Client: The target is holo-[acyl-carrier-protein] synthase from Leuconostoc citreum: MIIGIGNDTEAISRVGQIVARQTKFMDSILTPAEREQALERKGKHFHEFVAGRFSAKEAFSKATGYGIGEKVHWHDIEILNEPNGRPIMQVKNFRYKTYVAITHSGDFVNTVVIIERLTILERLSLKFFPKRGVL

The starting binder is an antibody Fv: VH: EVQLQQSGPELVKPGASVKVSCKASGYTLTKSQYYWVKQSHGKSLEWIGYINTAVDAFSYNQKFKGKATLTVDKSSSTAFMHLNSLTSEDSAVYYCARDVVGKPESKEYWGQGTSVTVSS VL: DIVLTQSPASLAVSLGQRATISCKASQSVSLFGIHFLNWYQQKPGQPPKLLIYAASSRASAIPARFSGSGSGTDFTLNIHPVQEEDAATYYCQQDVSEVGTFGGGTKLEIK

Co-folded model of the target and the binder:
């Protein structure tokens, strides 16, 4: 059962420049693992990556209806690329399933986050058959 | 300890150019963010621009586009600011500052400043 | 450009008392719930020194007597208790816009 949906749009170059100019800002928003992935990128690819992560965390906030820093903090939300490039959102101490999509067009990133309640069967499946990549 | 050493004072005529250097000593640091600040005598500070060598990003204050050009020589750990077409309004002390990218506990370091005097 | 207006322009405070410096921005300096407002200390003949970033976070090795507060457009630096070495000029600086800007400065003297 879907219990929340949120979206967000951010200017890639503006967000990327703020993050590149202010190293302590990046540290306050991105987790260590997210920072590692961000720093593997250069130029516009860095801007796209960090804007996407900020936008996705805002989209999550909108999907819950709470501002970040109320119930969930910036570092509690982690979005990492799998080897195939697919972004996966994980939220610390969060009892619901999350889905994220990140799209770029021109100088803008658009993100969508969906929050879904786990069914009893899904809880049992995760206990005995740990989650794998979606095909 | 890492220190930033800036080049010495410049006394130049209007229309000339200067190149101010800012060398990081101690360790060779390639993942750095450098930025530059102008301070006219007895006045506040103006941000000029930055260059982040870790992610190859840079930007300029619009006021300084065409006036200032920022570069970094990674092999010598030296940042440069080139000022062209100098006027008396460019007379100021210029500071470079450096922060290490990806190390949140690191300290922001500043150079000692370079005085540029433009006289007719 | 975002204009930062500091008040007062100068301040004389007795040793051990509280110094309060105000910085008002012409528009919000907040983005993503972060206040991009920094405080710098500058002594004559020296470069600026970062004291406070993100409105209220102390920079590395900065004593607890320095504290920052505020949100949106109105920010405050407090120094309590004031010590002799705190005599300096203090600048606020915003870093949210494409062009970072500084306040006009506040000179603190120990009387």
């Amino acid at each position: 059962m879907i219990i929340g949906i949120g979206n967000d749009t951010e200017a890639i170059s503006r967000v990327g420049q703020i993050v590149a100019r202010q190293t302590k800002f990046m540290d306050s928003i991105l987790t260590p693992a997210e920072r590692e992935q961000a720093l593997e990128r250069k130029g516009k690819h860095f801007h796209e990556f960090v804007a996407g992560r900020f936008s996705a965390k805002e989209a999550f906030s909108k999907a819950t209806g709470y501002g970040i820093g109320e119930k969930v903090h910036w570092h509690d939300i982690e979005i990492l690329n799998e080897p195939n490039g697919r972004p996966i959102m994980q939220v610390k101490n969060f009892r619901y399933k999350t889905y994220v999509a990140i799209t770029h067009s021109g100088d803008f990133v658009n993100t969508v986050v969906i929050i879904e309640r786990l069914t009893i069967l899904e809880r049992l499946s995760l206990k005995f058959f740990p989650k794998r990549g979606v095909l | 300890e890492v220190q930033l050493q800036q080049s010495g004072p410049e006394l130049v005529k209007p229309g000339a150019s200067v190149k101010v250097s800012c060398k990081a000593s101690g360790y060779t640091l390639t993942k750095s963010q450098y930025y530059w600040v102008k301070q006219s005598h007895g006045k506040s500070l103006e941000w000029i621009g930055y260059i982040n060598t870790a992610v190859d990003a840079f930007s300029y204050n619009q006021k300084f586009k065409g006036k200032a050009t920022l570069t970094v020589d990674k092999s010598s750990s030296t940042a440069f600011m080139h000022l062209n077409s100098l006027t008396s309004e460019d007379s100021a002390v210029y500071y470079c500052a450096r922060d290490v990218v990806g190390k949140p506990e690191s300290k922001e370091y500043w150079g000692q400043g370079t005085s540029v005097t433009v006289s007719s | 450009d975002i204009v930062l207006t500091q008040s007062p322009a100068s301040l004389a405070v007795s040793l051990g008392q509280r110094a309060t410096i105000s910085c008002k921005a012409s528009q919000s300096v907040s983005l993503f719930g972060i206040h991009f407002l920094n405080w710098y200390q500058q002594k004559p003949g020296q470069p600026p020194k970062l004291l406070i970033y993100a409105a209220s976070s102390r920079a590395s090795a900065i004593p607890a007597r320095f504290s920052g507060s505020g949100s949106g457009t109105d920010f405050t630096l407090n120094i309590h208790p004031v010590q002799e070495e705190d005599a300096a000029t203090y600048y606020c600086q915003q870093d949210v816009s494409e062009v970072g800007t500084f306040g006009g400065g506040t000179k603190l003297e120990i009387k």

Consultant: The structures and binding effects we discuss, however plausible, are predictions rather than measurements.

Client: I number each chain sequentially, marking the binder's heavy and light chains H: and L: and leaving target residues unprefixed. H:Val55, in CDR-H2, rests against Phe46 and makes a backbone hydrogen bond with Gly43. Which binds more strongly, H:V55T or the starting design?

Consultant: The starting design, by a wide predicted margin, so it remains the working design. The candidate has no reliable pose. Threonine swaps a methyl for a hydroxyl, which probably suits the aromatic face of Phe46 poorly.

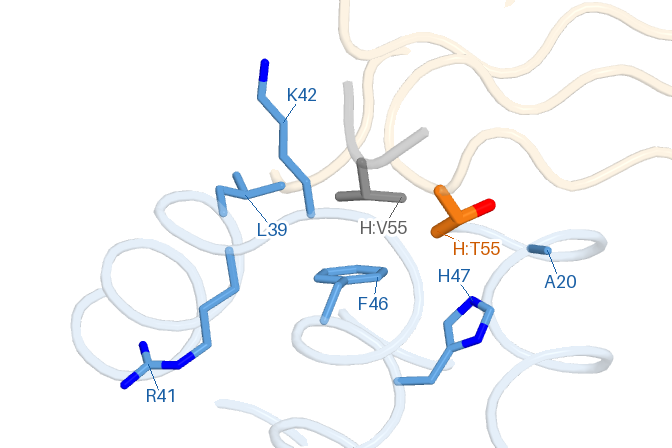
H:V55T near Ala20, Leu39, Lys42 and Phe46, with the old side chain gray, the new one orange and target residues blue. These views use one predicted model apiece and draw its polar contacts as dashes; the text follows the consensus of the predictions, so the two can differ.

Client: H:Ala54 hydrogen-bonds to Lys42 through its backbone, and H:Val101 touches Thr23. Does H:A54P/H:V101G weaken binding?

Consultant: Yes, the predicted loss is severe, and no convincing pose emerges. Proline restricts the backbone and lacks an amide hydrogen, while glycine removes a side chain and adds flexibility. Either could be responsible.

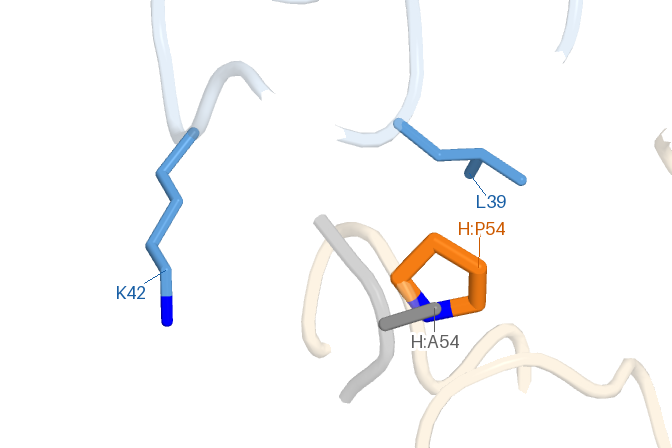
H:A54P beside Leu39 and Lys42.

Client: H:Tyr50 hydrogen-bonds to Gln17 and lies against it, Ala20 and Arg21. L:Phe32 contacts Glu10, Phe25, Phe54, Glu58 and Trp74. Is H:Y50H/L:F32L a better binder?

Consultant: No, it is predicted to be much poorer, and its placement is uncertain. Both side chains shrink, which may cost packing, but their effects cannot be separated here.

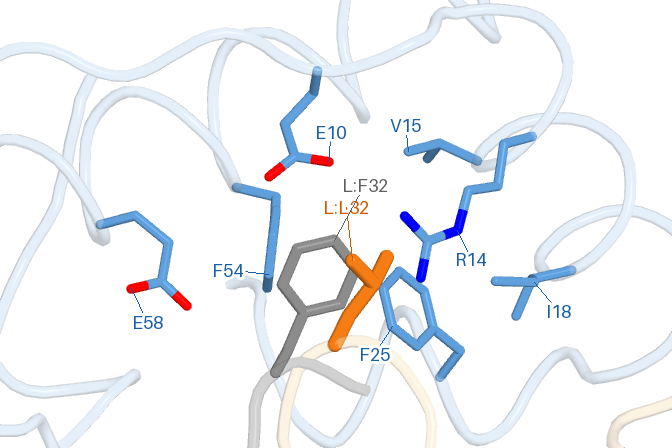
L:F32L among Glu10, Arg14, Ile18, Phe25, Phe54 and Glu58.

Client: H:Gln33, in CDR-H1, hydrogen-bonds to the Arg21 backbone. Would you expect H:Q33L to loosen the hold?

Consultant: No, I expect it to tighten, and this becomes the working design. Leucine lies along Arg21, Gln22 and Thr23, suggesting that nonpolar packing is worth more here than the hydrogen bond. Nearby, H:Lys31 and H:Asn52 gain bonds to the backbones of Leu39 and Val19, while the H:Tyr50 bond to Gln17 and the H:Ala54 bond to Lys42 disappear.

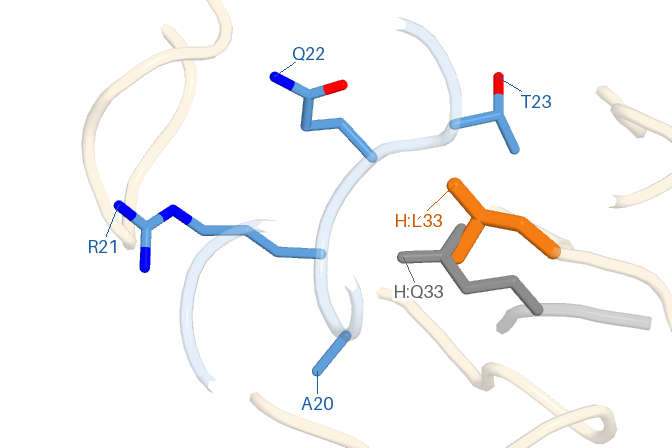
H:Q33L beside Ala20, Arg21, Gln22 and Thr23.

Client: H:Ala54 now has no consistent contact, and L:Phe32 sits among Glu10, Arg14, Val15, Ile18, Phe25 and Phe54. Which way does binding move with H:A54F/L:F32L?

Consultant: Upward, in the prediction, and both replacements are carried forward. H:Phe54 reaches Leu39 and Phe46, while L:Leu32 retains Arg14, Ile18, Phe25 and Phe54. H:Glu108 also gains a salt bridge with Lys24. Covering hydrophobic surface with the new ring is a plausible benefit, although neither replacement is isolated. The earlier loss involving L:F32L evidently does not rule out leucine.

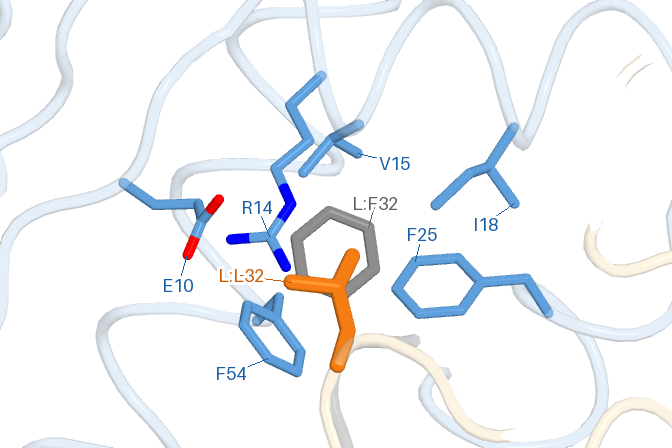
L:F32L surrounded by Glu10, Arg14, Val15, Ile18, Phe25 and Phe54.

Client: H:Tyr50 covers Ala20 and Arg21, and the L:Ser97 backbone bonds to Arg21. How does H:Y50R/L:S97N rank against the working design?

Consultant: The working design is predicted to bind far more strongly. H:Arg50 touches Arg21 and bonds to its backbone but leaves Ala20, and L:Asn97 only grazes Arg21. H:Phe54 also loses Leu39, and H:Val55 loses Phe46. Putting a positive charge beside Arg21 may contribute.

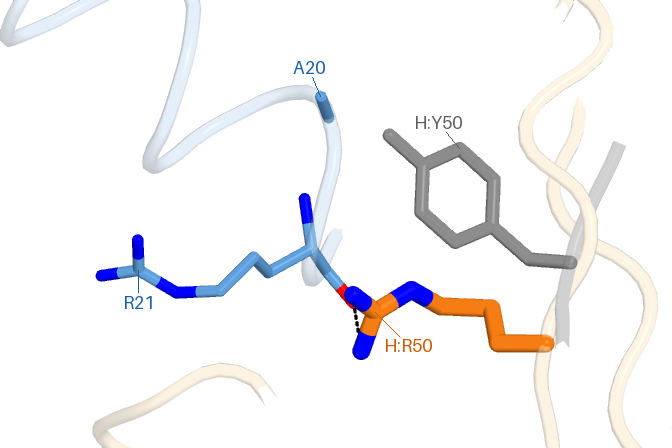
H:Y50R next to Ala20 and Arg21.

Client: L:Phe36, in CDR-L1, nestles against Ile18, Gln22 and Phe25. Does L:F36W weaken binding?

Consultant: Yes, sharply, according to the model. Tryptophan keeps those partners, but H:Leu33 loses Gln22, L:Ile34 loses Trp74 and L:Asn38 loses Lys24. The larger ring may be pushing its neighbours out of position.

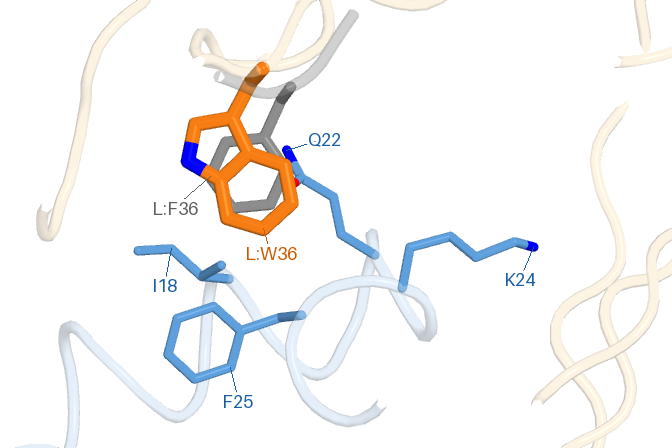
L:F36W with Ile18, Gln22, Lys24 and Phe25.

Client: H:Leu33 leans on Arg21 and Gln22, while H:Ser106 has no lasting contact. Does H:L33D/H:S106Y make a better binder?

Consultant: No, a far poorer one is predicted, with no dependable pose. Aspartate might seem a match for Arg21, but it probably sacrifices leucine's packing and is costly to bury. The bulky tyrosine could also interfere.

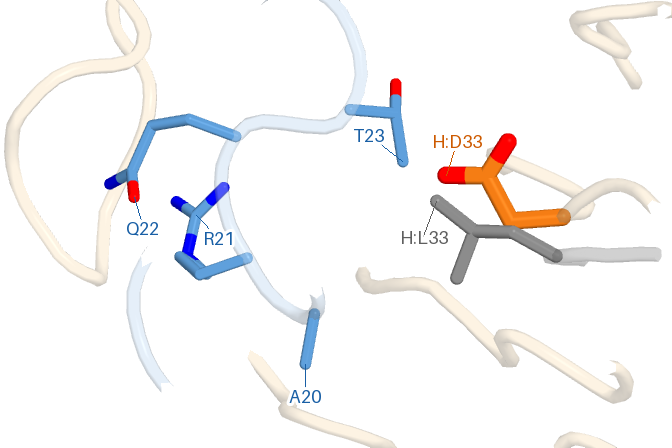
H:L33D near Ala20, Arg21, Gln22 and Thr23.

Client: L:Leu32 contacts Arg14, Ile18, Phe25 and Phe54. L:Asp95 touches Gln22 and forms a salt bridge with Lys24. Would L:L32T/L:D95T loosen the hold?

Consultant: Yes, the modelled hold loosens. L:Thr32 trades its pocket contacts for a hydrogen bond to Glu58, and L:Thr95 bonds to Arg21 and Gln22. Lys24 gains a salt bridge from H:Asp99 but loses those from L:Asp95 and H:Glu108. The new polar contacts apparently fail to repay what is lost.

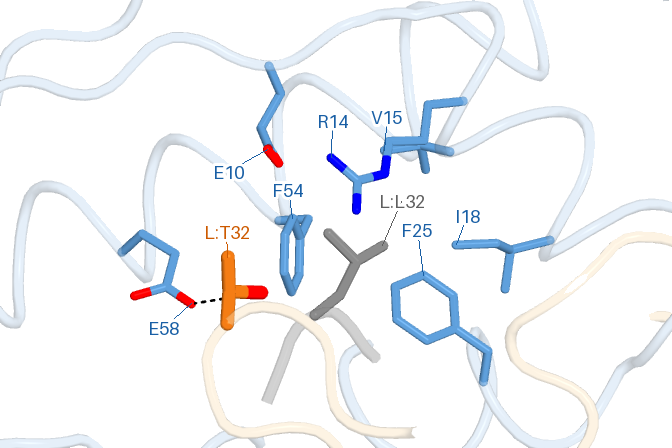
L:L32T among Arg14, Ile18, Phe25, Phe54 and Glu58.

Client: The H:Gly102 backbone bonds to Arg35, and that of L:Ser97 to Arg21. In which direction does H:G102Y/L:S97Q shift binding?

Consultant: Steeply downward, by prediction. H:Tyr102 bonds to the Val19 backbone and contacts Val19, Thr23, Met26, Arg35, Leu39 and Phe46, which alone would not explain a loss. However, L:Gln97 hardly reaches Arg21, and L:Asp95 and L:Asn38 both leave Lys24. Those changes, or losing glycine's backbone freedom, may outweigh the packing.

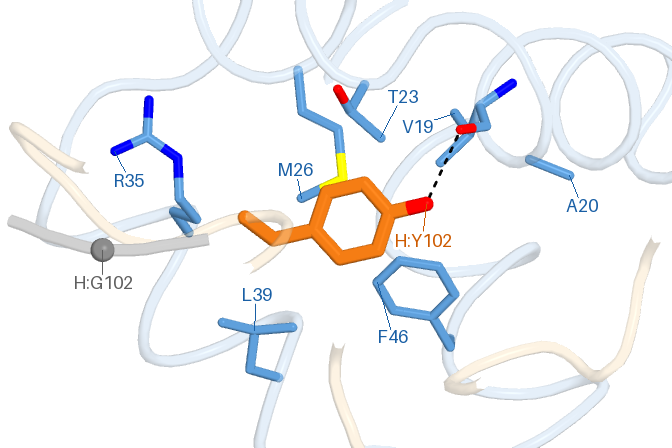
H:G102Y near Val19, Thr23, Met26, Arg35, Leu39 and Phe46, with the old binder overlaid on the new pose.

Client: With L:Leu32 still against Arg14, Ile18, Phe25 and Phe54, and L:Ser97 bonded to Arg21, which ranks higher, L:L32A/L:S97P or the working design?

Consultant: The working design has much stronger predicted binding, and the candidate finds no trustworthy pose. Alanine would leave the pocket underfilled, and proline could distort the CDR-L3 backbone where it meets Arg21.

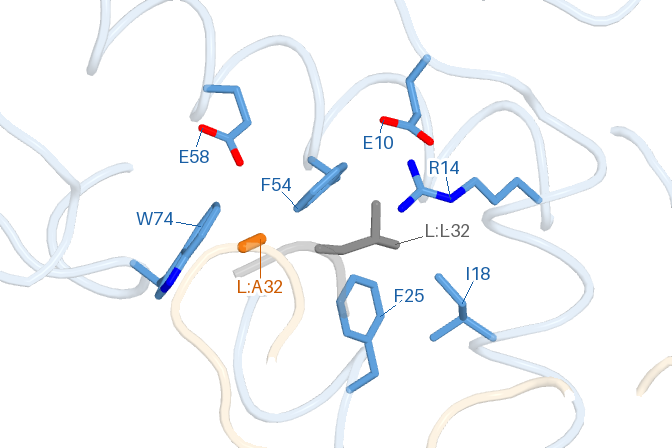
L:L32A near Arg14, Ile18, Phe25, Phe54 and Trp74.

Client: Starting from those same contacts, does L:L32Y/L:S97N weaken binding?

Consultant: Yes, the computed drop is large. L:Tyr32 hydrogen-bonds to Arg14 and touches Phe54 but gives up Ile18 and Phe25, while Lys24 loses L:Asp95, L:Asn38 and H:Glu108 and gains H:Asp99. L:Asn97 keeps the backbone bond, so breaking it cannot explain every loss involving that position. Tyrosine's hydroxyl may draw the ring away from the hydrophobic surface, though asparagine remains a suspect.

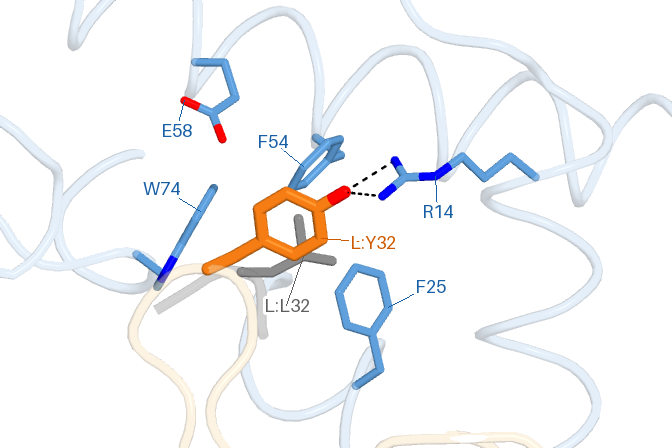
L:L32Y with Arg14, Phe25, Phe54, Glu58 and Trp74, the old binder superimposed on the new pose.

Client: L:Ile34 sits against Phe25, Ile29 and Trp74. Is the L:I34V version a better binder?

Consultant: No, they are on par in the prediction, and isoleucine stays. Valine keeps Phe25 and Ile29 and touches Ser28 instead of Trp74. A slightly smaller branched hydrophobe seems sufficient.

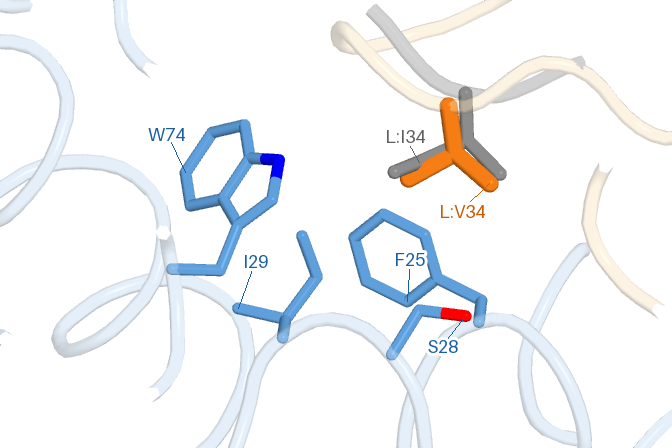
L:I34V beside Phe25, Ser28, Ile29 and Trp74.

Client: H:Asp99 contacts Thr23, and L:Ala54 just brushes Ser28. Would you expect H:D99Y/L:A54I to loosen the hold?

Consultant: Yes, I expect it to loosen greatly. Without a credible pose the cause is unclear, but both replacements add bulk where room may be limited, and one removes a negative charge near Lys24.

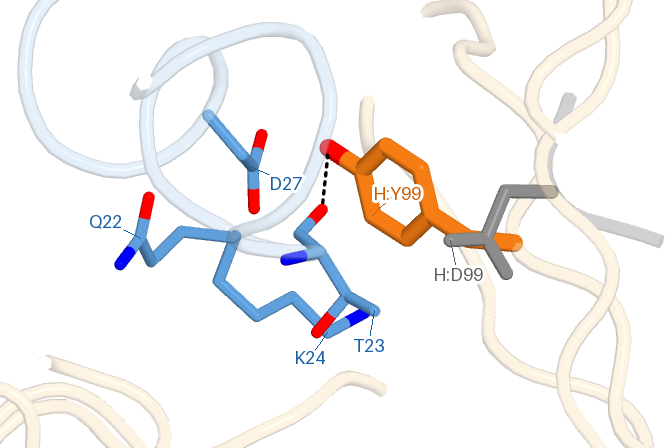
H:D99Y near Gln22, Thr23, Lys24 and Asp27.

Client: H:Val101, in CDR-H3, only skims Thr23, Met26 and Leu39. The L:Val96 backbone bonds to Arg21. Which way does H:V101Y/L:V96A move binding?

Consultant: Predicted binding improves, and the pair joins the working design. H:Tyr101 settles against Thr23, Met26, Leu39 and Phe46 and hydrogen-bonds to the Val19 backbone. L:Ala96 retains its bond, and L:Asp95 gains bonds to Gln22. Tyrosine plausibly fills a hollow that valine could not, though alanine may share the credit. H:Tyr102 reaches much the same surface in a losing candidate, so the attachment point and accompanying replacement may matter.

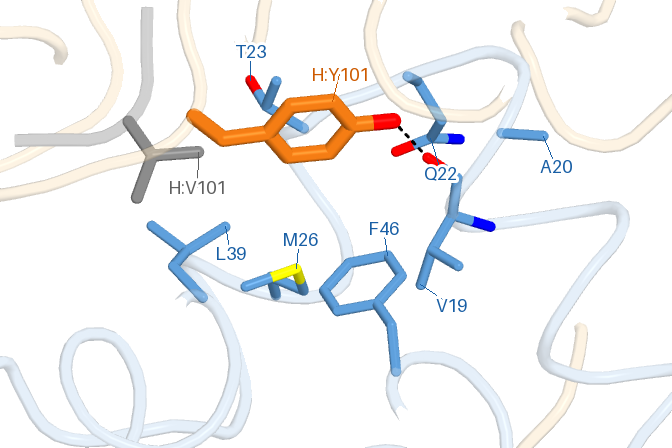
H:V101Y among Val19, Thr23, Met26, Leu39 and Phe46.

Client: H:Tyr101 has those contacts, and L:Ile34 touches Phe25, Ser28, Ile29 and Trp74. How does H:Y101W/L:I34R rank against the working design?

Consultant: The working design is expected to bind more strongly. H:Trp101 keeps Thr23, Met26 and Leu39 but loses Phe46 and the Val19 bond. L:Arg34 retains Phe25 and hydrogen-bonds to Ser28, yet leaves Ile29 and Trp74. Both seem less suited to their hydrophobic surroundings.

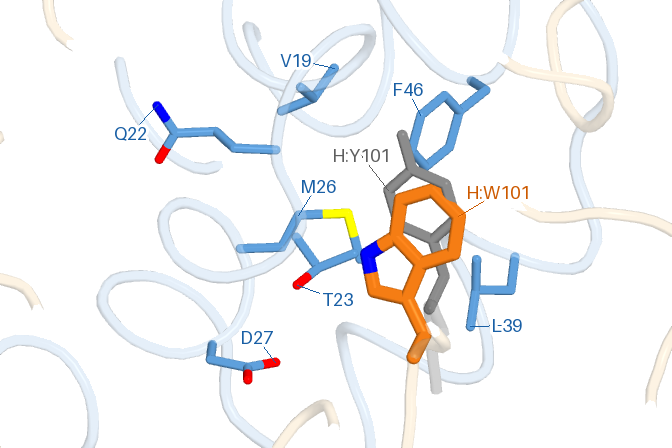
H:Y101W near Val19, Thr23, Met26, Leu39 and Phe46.

Client: L:Phe36 still meets Ile18, Gln22 and Phe25. Does L:F36W weaken binding in the current working design?

Consultant: Yes, predicted binding falls, though less steeply than before. Tryptophan keeps Gln22 and Phe25 but exchanges Ile18 for Lys24. L:Ile34 again loses Trp74, and L:Asp95 loses a bond to Gln22 while gaining one to Arg21. Crowding would fit both results.

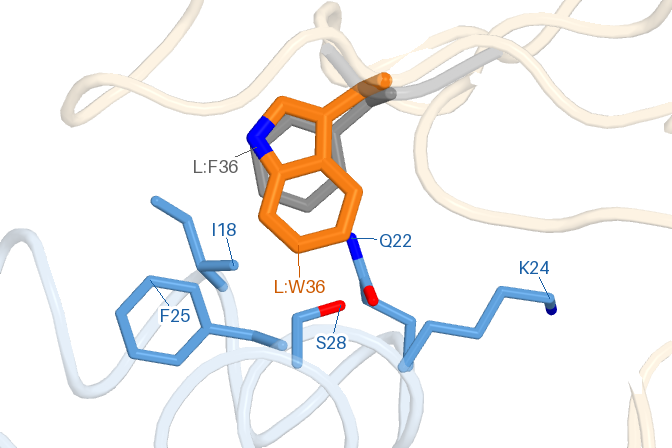
L:F36W beside Ile18, Gln22, Lys24, Phe25 and Ser28.

Client: Which design is best overall?

Consultant: The one carrying H:Q33L/H:A54F/H:V101Y/L:F32L/L:V96A, which has a confidently modelled interface and far stronger predicted binding than the start. Its sequence is: VH: EVQLQQSGPELVKPGASVKVSCKASGYTLTKSLYYWVKQSHGKSLEWIGYINTFVDAFSYNQKFKGKATLTVDKSSSTAFMHLNSLTSEDSAVYYCARDVYGKPESKEYWGQGTSVTVSS VL: DIVLTQSPASLAVSLGQRATISCKASQSVSLLGIHFLNWYQQKPGQPPKLLIYAASSRASAIPARFSGSGSGTDFTLNIHPVQEEDAATYYCQQDASEVGTFGGGTKLEIK

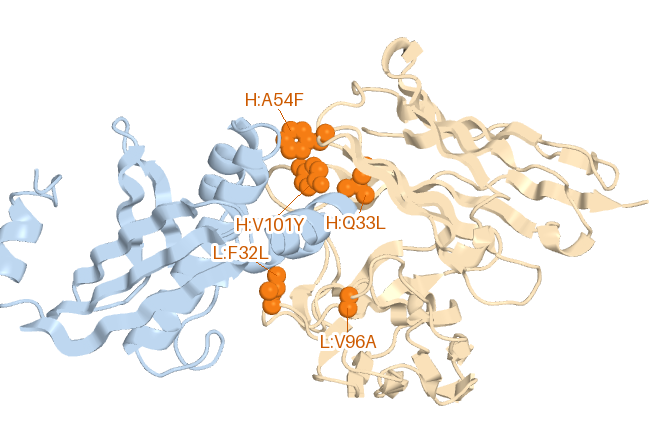
The final complex, with the target pale blue, the binder pale orange and side chains that differ from the start as orange spheres.

Client: What does this target want from a binder?

Consultant: The predictions favor close-fitting, largely nonpolar side chains on two patches. Around Leu39 and Phe46, they favor phenylalanine at H:54, valine at H:55 and tyrosine at H:101, which also bonds to the Val19 backbone. Around Ile18, Phe25 and Ile29, they favor leucine at L:32, isoleucine or valine at L:34, and phenylalanine at L:36.

Between the patches, H:Leu33 and H:Tyr50 cover the stretch from Ala20 to Gln22, and the backbone of L:Asp95, L:Ala96 and L:Ser97 bonds to Arg21 and Gln22. Salt bridges from H:Glu108 to Lys24 and H:Lys103 to Glu36 add to the modelled interface, though neither is tested directly.

The clearest things to avoid are threonine at H:55 and tryptophan at L:36, each predicted to weaken binding on its own. Paired replacements also caution against replacing H:Tyr50 or L:Ser97, putting proline in the contact loops, or placing polar or charged groups at H:33, L:32 and L:34. The predictions do not favor extra bulk or new hydrogen bonds that displace existing packing.